Side-chain edits in a nanobody designed against a DUF6984 family protein

The target is a DUF6984 family protein from Hymenobacter, or possibly one domain of it: MSRPLTAKEHFLVTLLLTGTAYADQLLPCLSEQRVTEMGDGSMGSVQFYPPSVNAERRFGDAVAEVWLKDEDGMSVLVTLLVDQHGQLHELDVWKVDFSPTVNLQIPSCN

The starting nanobody, numbered sequentially along its chain, is: EVQLVESGGGVVQPGGSLRLSCVASRIPFSLTDMAWYRQTPGNQRDWLATILSDGELFYADSVKGRFTVSRDNAKNTVYLQMNSLRPEDTALYYCRDRLYNYWGQGTLVTVSS

In silico complex, binder last:
């Protein structure tokens, strides 16, 4: 079942889009976006809804990525992907030991 | 059609060393992050280490300083060098790829007198 972005997800997608060629197109639409949770072992990956027809052909590699830390100190790579049409496809959250994310530490705007 | 094949396991005495290999086929190996795990009977697989496609390394605290991961992209191979082996390191050792999330069949390491 699809849902809106959480506050954390919205912040992460904003962070990742800022400064990219996609920012002007995609940032204004984030509050309207819906996602489905992925079966990634509770790491926190989400797919933007509705999924692209040809999801395996992504438009380039990652649009942007950032390294974060989980509460347990383990490194987590967060990657934003777009489809072949330049639309949001996936927010991938990968913890390097493949374990569930406890509480992903989001950098403040200090 | 991805295949991961571990090898290099065997019987060693405490304090000994072994080098395990994991050969990957039909995968874009130079773009793939790889991980090592081990498993004892009746337990879940324990994560040991991850090596990124660019060579960045992450280790579980239990093996830091004793185990070293490396990769050879020309041979589609990731290695686990195990030093200062202890009886508690006895396990079936697996590699795993991030891209397709496949596992190998495992290679057995036995550390005993």
């Amino acid at each position: 079942m699809s849902r809106p972005l959480t506050a954390k997800e919205h912040f992460l997608v904003t962070l990742l889009l800022t400064g990219t060629a996609y920012a002007d197109q995609l940032l204004p639409c984030l509050s309207e976006q819906r996602v489905t949770e992925m079966g990634d072992g509770s790491m926190g990956s989400v797919q933007f809804y509705p999924p692209s027809v040809n999801a395996e052909r992504r438009f380039g590699d990652a649009v942007a990525e950032v390294w974060l830390k989980d509460e347990d100190g383990m490194s987590v790579l967060v990657t934003l992907l777009v489809d072949q049409h330049g639309q949001l496809h996936e927010l991938d959250v990968w913890k390097v030991d493949f374990s569930p994310t406890v509480n992903l530490q989001i950098p403040s705007c200090n | 059609e991805v295949q991961l094949v571990e090898s290099g396991g065997g019987v060693v005495q405490p304090g000994g060393s072994l080098r395990l290999s994991c050969v990957a086929s039909r995968i874009p190996f130079s773009l793939t992050d790889m991980a090592w795990y081990r498993q004892t009977p009746g337990n879940q697989r324990d994560w040991l280490a991850t090596i990124l496609s660019d060579g960045e390394l992450f280790y579980a605290d239990s093996v830091k300083g004793r185990f070293t991961v490396s990769r050879d992209n020309a041979k589609n191979t990731v290695y686990l060098q195990m030093n200062s082996l202890r009886p508690e390191d006895t396990a079936l050792y697996y590699c795993r790829d991030r891209l397709y999330n496949y596992w190998g069949q495992g290679t057995l390491v036995t550390v005993s007198s």

All structures and binding changes described here are computed predictions, not measurements.

The first variant, F58L in the binder's CDR2, ranks far worse than the starting design. F58 rests against target W67, S75 and V96, whereas the leucine variant has no reliably modelled binding mode. The broad aromatic ring probably covers this patch better than leucine can in the starting arrangement.

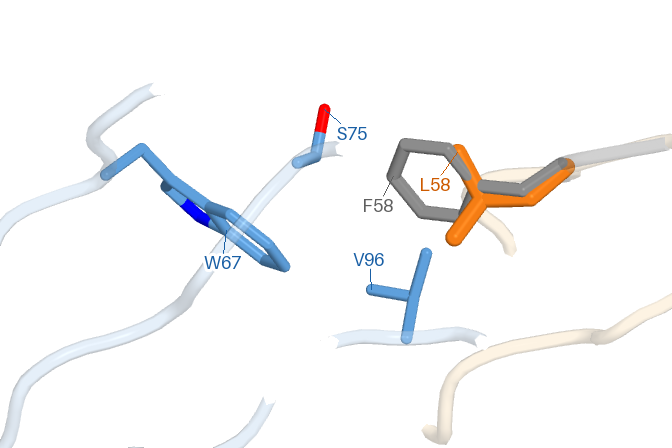
F58L laid onto the earlier pose near target W67, S75 and V96, with the old side chain gray, the new one orange and target residues blue. Throughout, dashed lines are the polar contacts of just the one model drawn; a bond that most other predictions lack is treated as absent in the text.

D33Y+A35Y+R96Y is predicted to diminish binding sharply. In CDR1, D33 lies against target W94 and A35 grazes target F98, which CDR3 residue R96 also contacts. The variant cannot be placed with confidence. Three tyrosines may crowd this aromatic surface, but their effects cannot be separated.

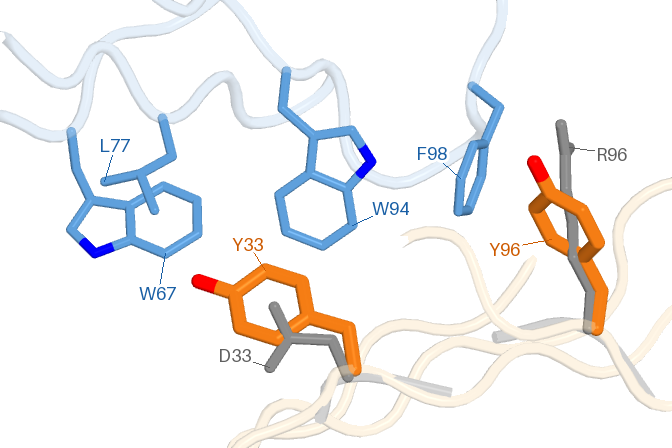
D33Y and R96Y laid onto the earlier pose beside target W94 and F98.

T50Y, in CDR2, gives a large predicted loss. The small threonine sits against target W94 and hydrogen-bonds to the backbone of target V96. With tyrosine the complex becomes uncertain, suggesting that this site has little room for a ring.

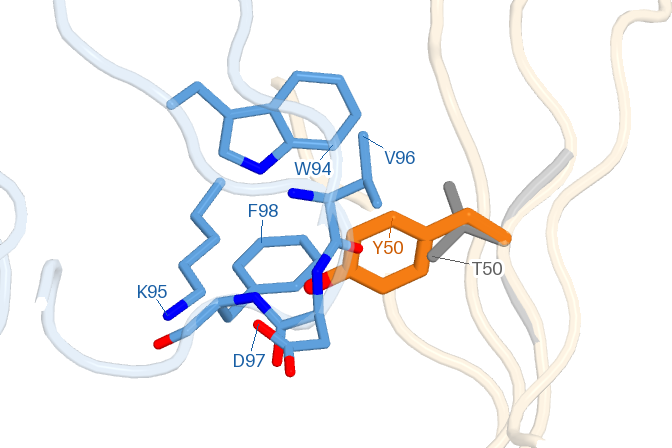
T50Y laid onto the earlier pose along target W94 through F98.

D33E is expected to reduce affinity greatly. The edit keeps the negative charge beside target W94 and adds only a methylene group, yet no dependable pose emerges. A longer acid may sit poorly against the indole ring, although the contacts do not establish a cause.

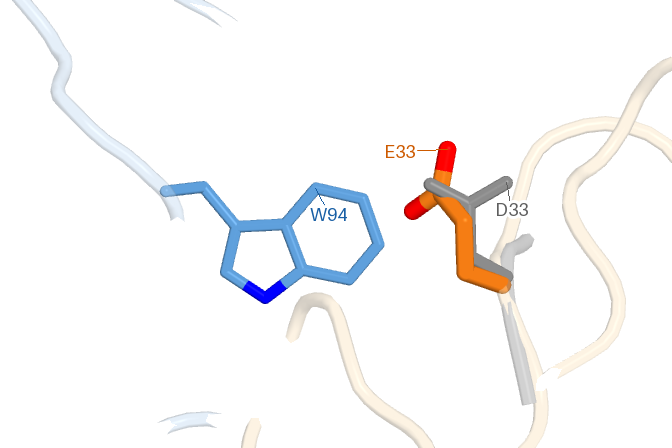
D33E laid onto the earlier pose next to target W94.

F58K+R98F ranks far below the starting design. Binder R98, in CDR3, forms a salt bridge with target D92 and lies against target W94 and F98. Phenylalanine cannot keep that charge pairing, and lysine puts a charge where F58 meets a largely nonpolar patch. Either could explain why the binding mode is left unresolved.

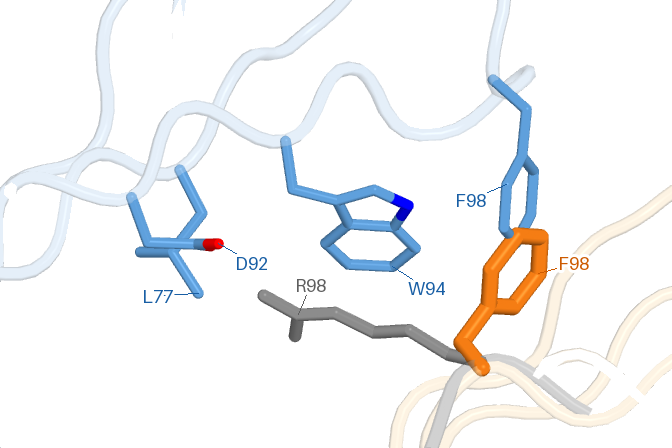
R98F laid onto the earlier pose near target D92, W94 and F98.

For E56G+F58L+R98Y, the prediction is a steep drop in binding. CDR2 residue E56 only brushes target W67, but the other edits remove the ring beside W67 and the positive partner of target D92. No trustworthy complex results, and since F58L alone already ranks far worse, little can be inferred about its companions.

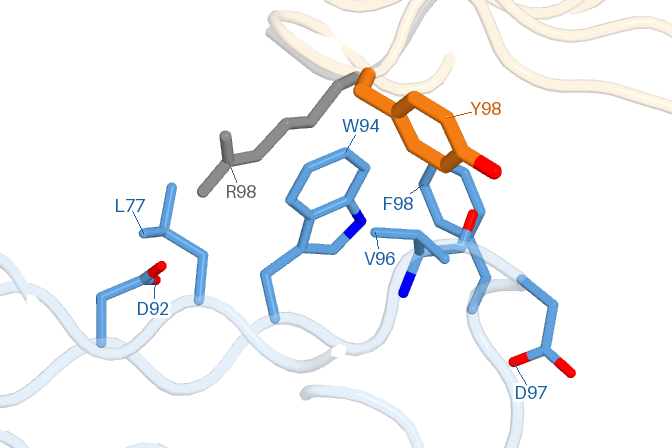
R98Y laid onto the earlier pose near target D92, W94 and F98.

D33H+E56Y is predicted to boost binding and becomes the running best. H33 keeps the aspartate's contact with target W94, while Y56 makes no persistent contact in place of the glutamate's marginal one with target W67. An imidazole may suit the indole better than a carboxylate does, and shedding two negative charges may help on a surface bearing target E65 and D92. Neither edit can be credited alone.

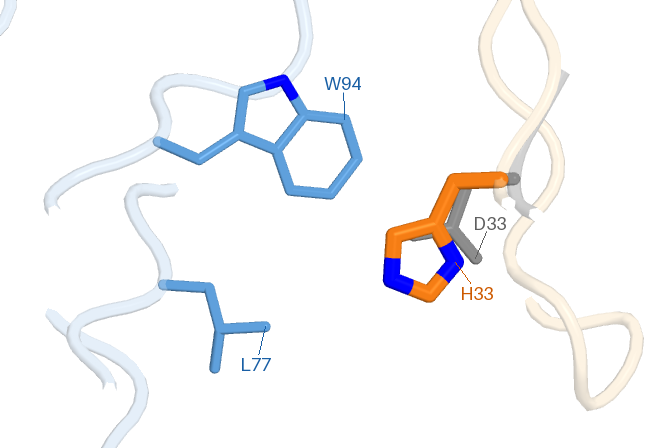
D33H beside target L77 and W94.

F58L, made on this new running best, ranks far worse. Once more, replacing the ring that meets target W67, S75 and V96 leaves the nanobody's placement in doubt. H33 and Y56 do not compensate for it.

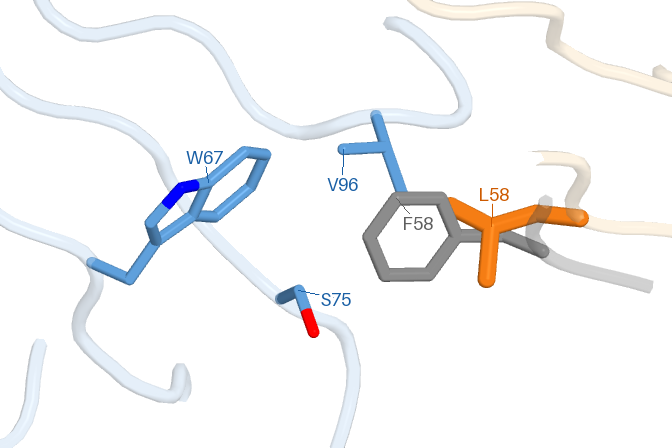
F58L near target W67, S75 and V96.

F58R+R96K+R98S brings a large predicted loss and no reliable pose. It puts a charge beside target W67 and V96, removes the flat guanidinium group from the residue contacting target F98, and gives up the salt bridge partner of target D92. Any of these could contribute.

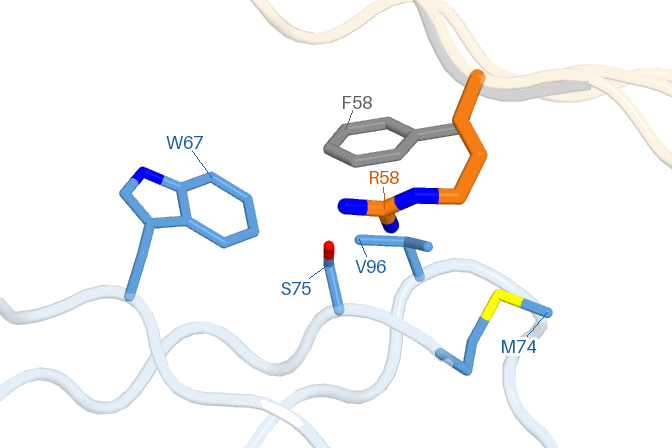
F58R laid onto the earlier pose near target W67, S75 and V96.

R96W+R98D is expected to reduce affinity severely. Both CDR3 arginines contact target F98 in the running best, but the variant has no settled binding mode. An aspartate at position 98 would plausibly repel target D92 where arginine attracts it, and the tryptophan's own effect is unknown.

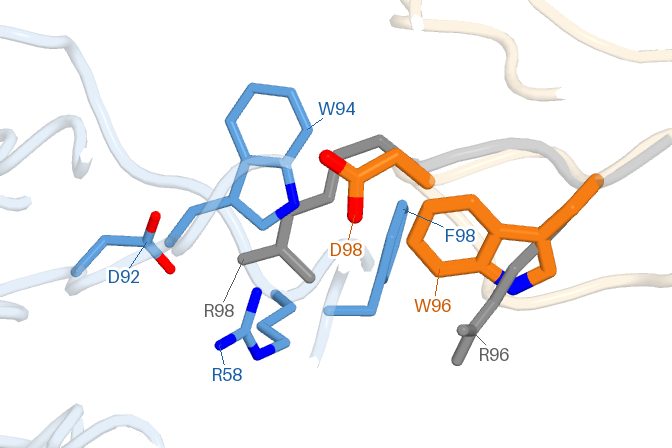
R96W and R98D laid onto the earlier pose near target D92, W94 and F98.

L52S, in CDR2, ranks better and is carried forward. Leucine touches target W67 and W94, while serine retains only W94. Elsewhere, binder Y56 now meets W67 and binder R98 gains a salt bridge with target D40, suggesting that the smaller residue lets its neighbors settle more favorably. Binder D54 also comes close to target E65, a potentially repulsive pairing of acids.

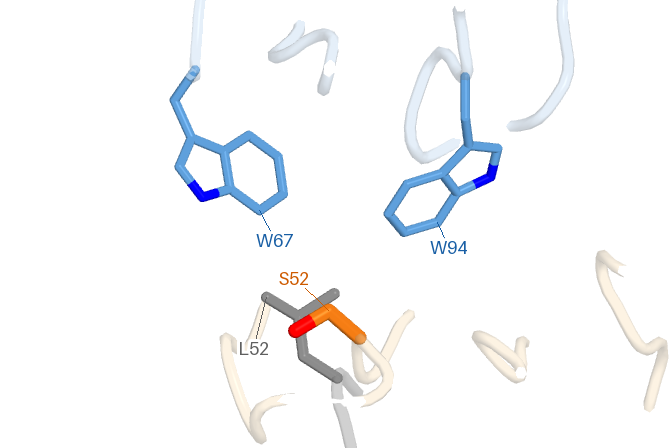
L52S beside target W67 and W94.

P28I+L57T+F58L is predicted to diminish binding greatly. Binder positions 28 and 57 make no lasting target contact before or after. L58 keeps target V96 but loses W67 and S75, and framework residue W47 loses target M74, although H33 gains target L77. Thinner packing around position 58 is a likely cause, in line with the earlier single edits.

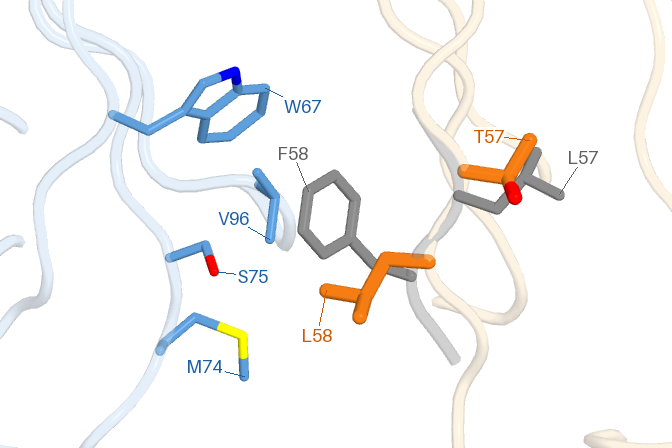
F58L and L57T near target W67, M74, S75 and V96.

Y56L+F58Y ranks about the same as the running best, which stays in place. L56 takes over the tyrosine's contact with target W67, while Y58 keeps target S75 and V96 but no longer reaches W67. This arrangement appears to tolerate a different ring at 58 together with an aliphatic side chain at 56.

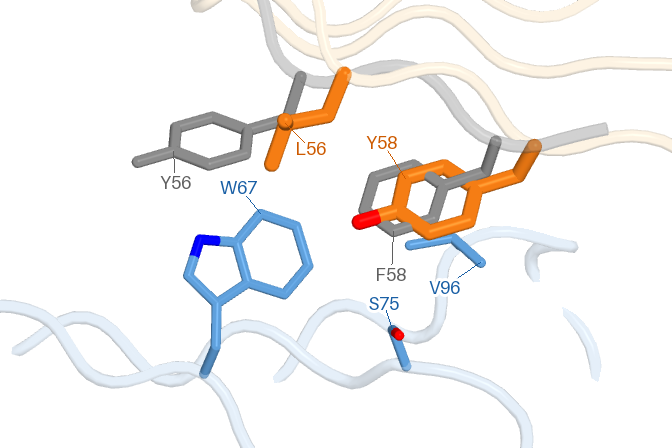
Y56L and F58Y near target W67, S75 and V96.

D54S+F58L produces a large predicted loss. In CDR2, S54 replaces the like-charge approach to target E65 with a hydrogen bond, which should be favorable. However, L58 retains only target W67, framework residue Y37 loses its hydrogen bond to the backbone of target D97, and W47 loses target M74. These losses seem to outweigh the new bond.

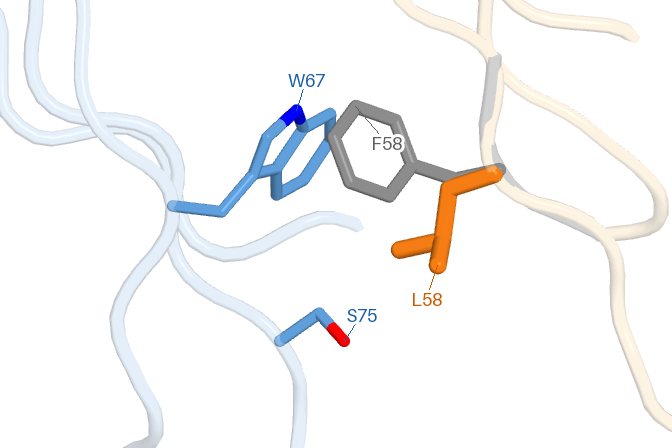
F58L near target W67 and S75, with the old binder laid onto the new pose.

P28I+R96Y ranks far worse. In CDR1, I28 gains a contact with target R58, and in CDR3, Y96 reaches target W94 as well as F98. Binder H33 gains target L77 and a hydrogen bond to T79, and binder A35 meets W94. Against this, Y37 loses its bond to target D97, and W47 leaves both M74 and D97. The new contacts apparently fail to make up for that framework support.

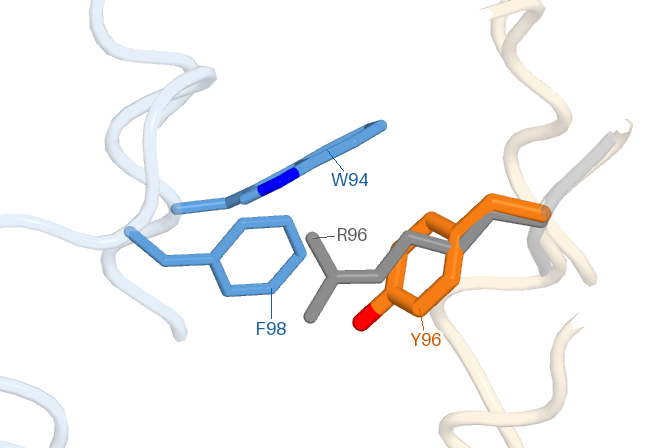
R96Y beside target W94 and F98, with the old binder laid onto the new pose.

R96D is expected to reduce affinity sharply, and its complex cannot be modelled with confidence. Arginine offers a long chain and a cationic group to the ring of target F98. A short, negative aspartate supplies neither and is probably a poor partner for that aromatic face.

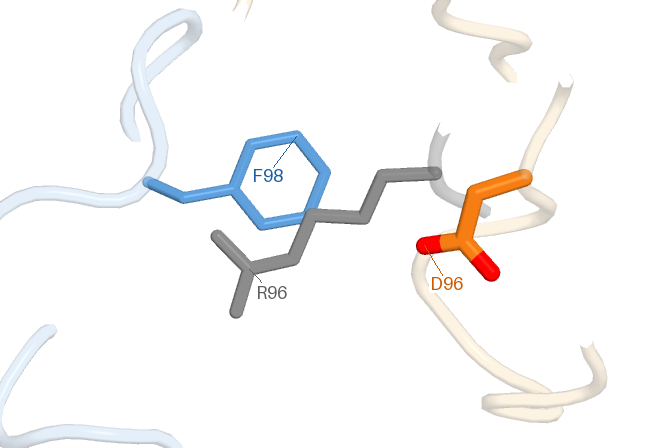
R96D next to target F98.

With Y56W+R96I, predicted binding falls far below that of the running best. The edits enlarge the ring beside target W67 and put a branched aliphatic residue beside target F98. No credible pose remains, so crowding at 56 cannot be distinguished from a poor fit at 96.

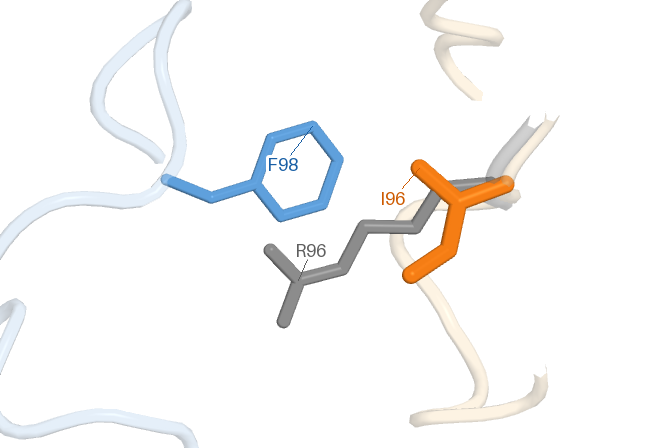
R96I laid onto the earlier pose next to target F98.

D54S+F58L+R96Y is predicted to boost binding and becomes the running best. The nanobody shifts on the target: S54 hydrogen-bonds to target E65, L58 keeps only target W67, and Y96 spans target W94 and F98. Binder L31 gains target D61, and H33 gains target L77 and a hydrogen bond to T79. Y37 gives up its bond to target D97, and W47 leaves M74 and D97.

Adding R96Y thus turns the large predicted loss of D54S+F58L into a gain, even though R96Y ranks far worse alongside P28I. The edits appear to depend on one another. Y96 may favor a shifted pose in which S54 pairs with target E65 and a ring at 58 is no longer needed, though similar contacts in the lower-ranked variants leave this explanation tentative.

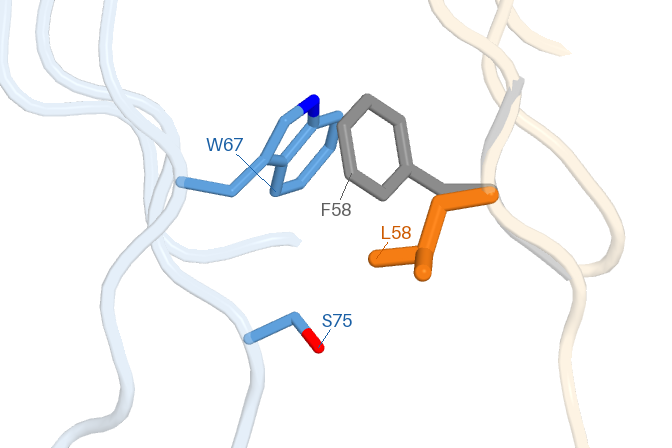
F58L near target W67 and S75, with the old binder laid onto the new pose.

T50W+Y56G+L99W ranks far worse than that design. W50 adds target L77 to the threonine's contacts with W67 and W94, while G56 drops the tyrosine's faint contacts with target E65 and W67. In CDR3, W99 keeps target F59, adds target R58 and L81, and makes a backbone hydrogen bond to target R57. Meanwhile, binder L31 loses target D61, H33 loses target W94, and R98 no longer lies snugly against target D92. The tryptophans may displace established contacts, but no edit's effect is isolated.

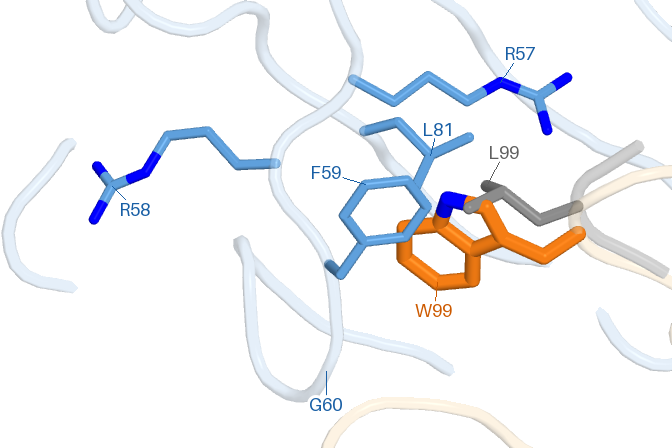
L99W among target R57, R58, F59, G60 and L81.

The overall best design carries D33H+L52S+D54S+E56Y+F58L+R96Y and ranks far better than the start, with a confidently predicted interface. Its sequence is: EVQLVESGGGVVQPGGSLRLSCVASRIPFSLTHMAWYRQTPGNQRDWLATISSSGYLLYADSVKGRFTVSRDNAKNTVYLQMNSLRPEDTALYYCYDRLYNYWGQGTLVTVSS

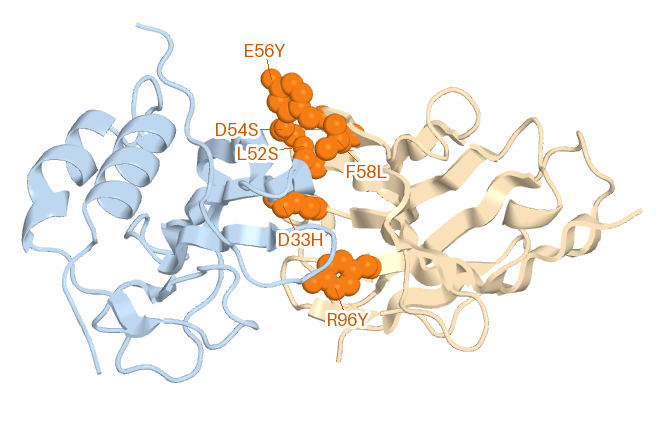
The whole final complex, with the target pale blue, the binder pale orange and side chains that differ from the start as orange spheres.

The predictions favor a binder that covers the target's exposed aromatic and nonpolar residues while satisfying the acids around them. Target W94 is central, meeting binder H33, A35, Y37, T50, Y96 and R98. Target F98 is covered by binder Y37, Y96 and W103, and target V96 by W47 and Y37, which also hydrogen-bonds to its backbone. Target W67 meets binder T50 and L58, and target F59 meets binder L31, L99 and Y100. For polar contacts, the favored binder has histidine at 33 bonding to target T79, small serines at 52 and 54 bonding to target E65, and arginine at 98 pairing with target D92.

Binder positions 58 and 96 are best chosen together. The predictions favor an aromatic ring at 58 with arginine at 96 in the original pose, and leucine at 58 with tyrosine at 96 only in the company of S54. They disfavor a longer acid at 33, aspartate at 96 and bulky rings at 50. Every variant that replaces R98 or puts a positive charge at 58 also ranks far worse, although each carries other edits. Extra contacts alone do not ensure a predicted gain, particularly when established ones are lost.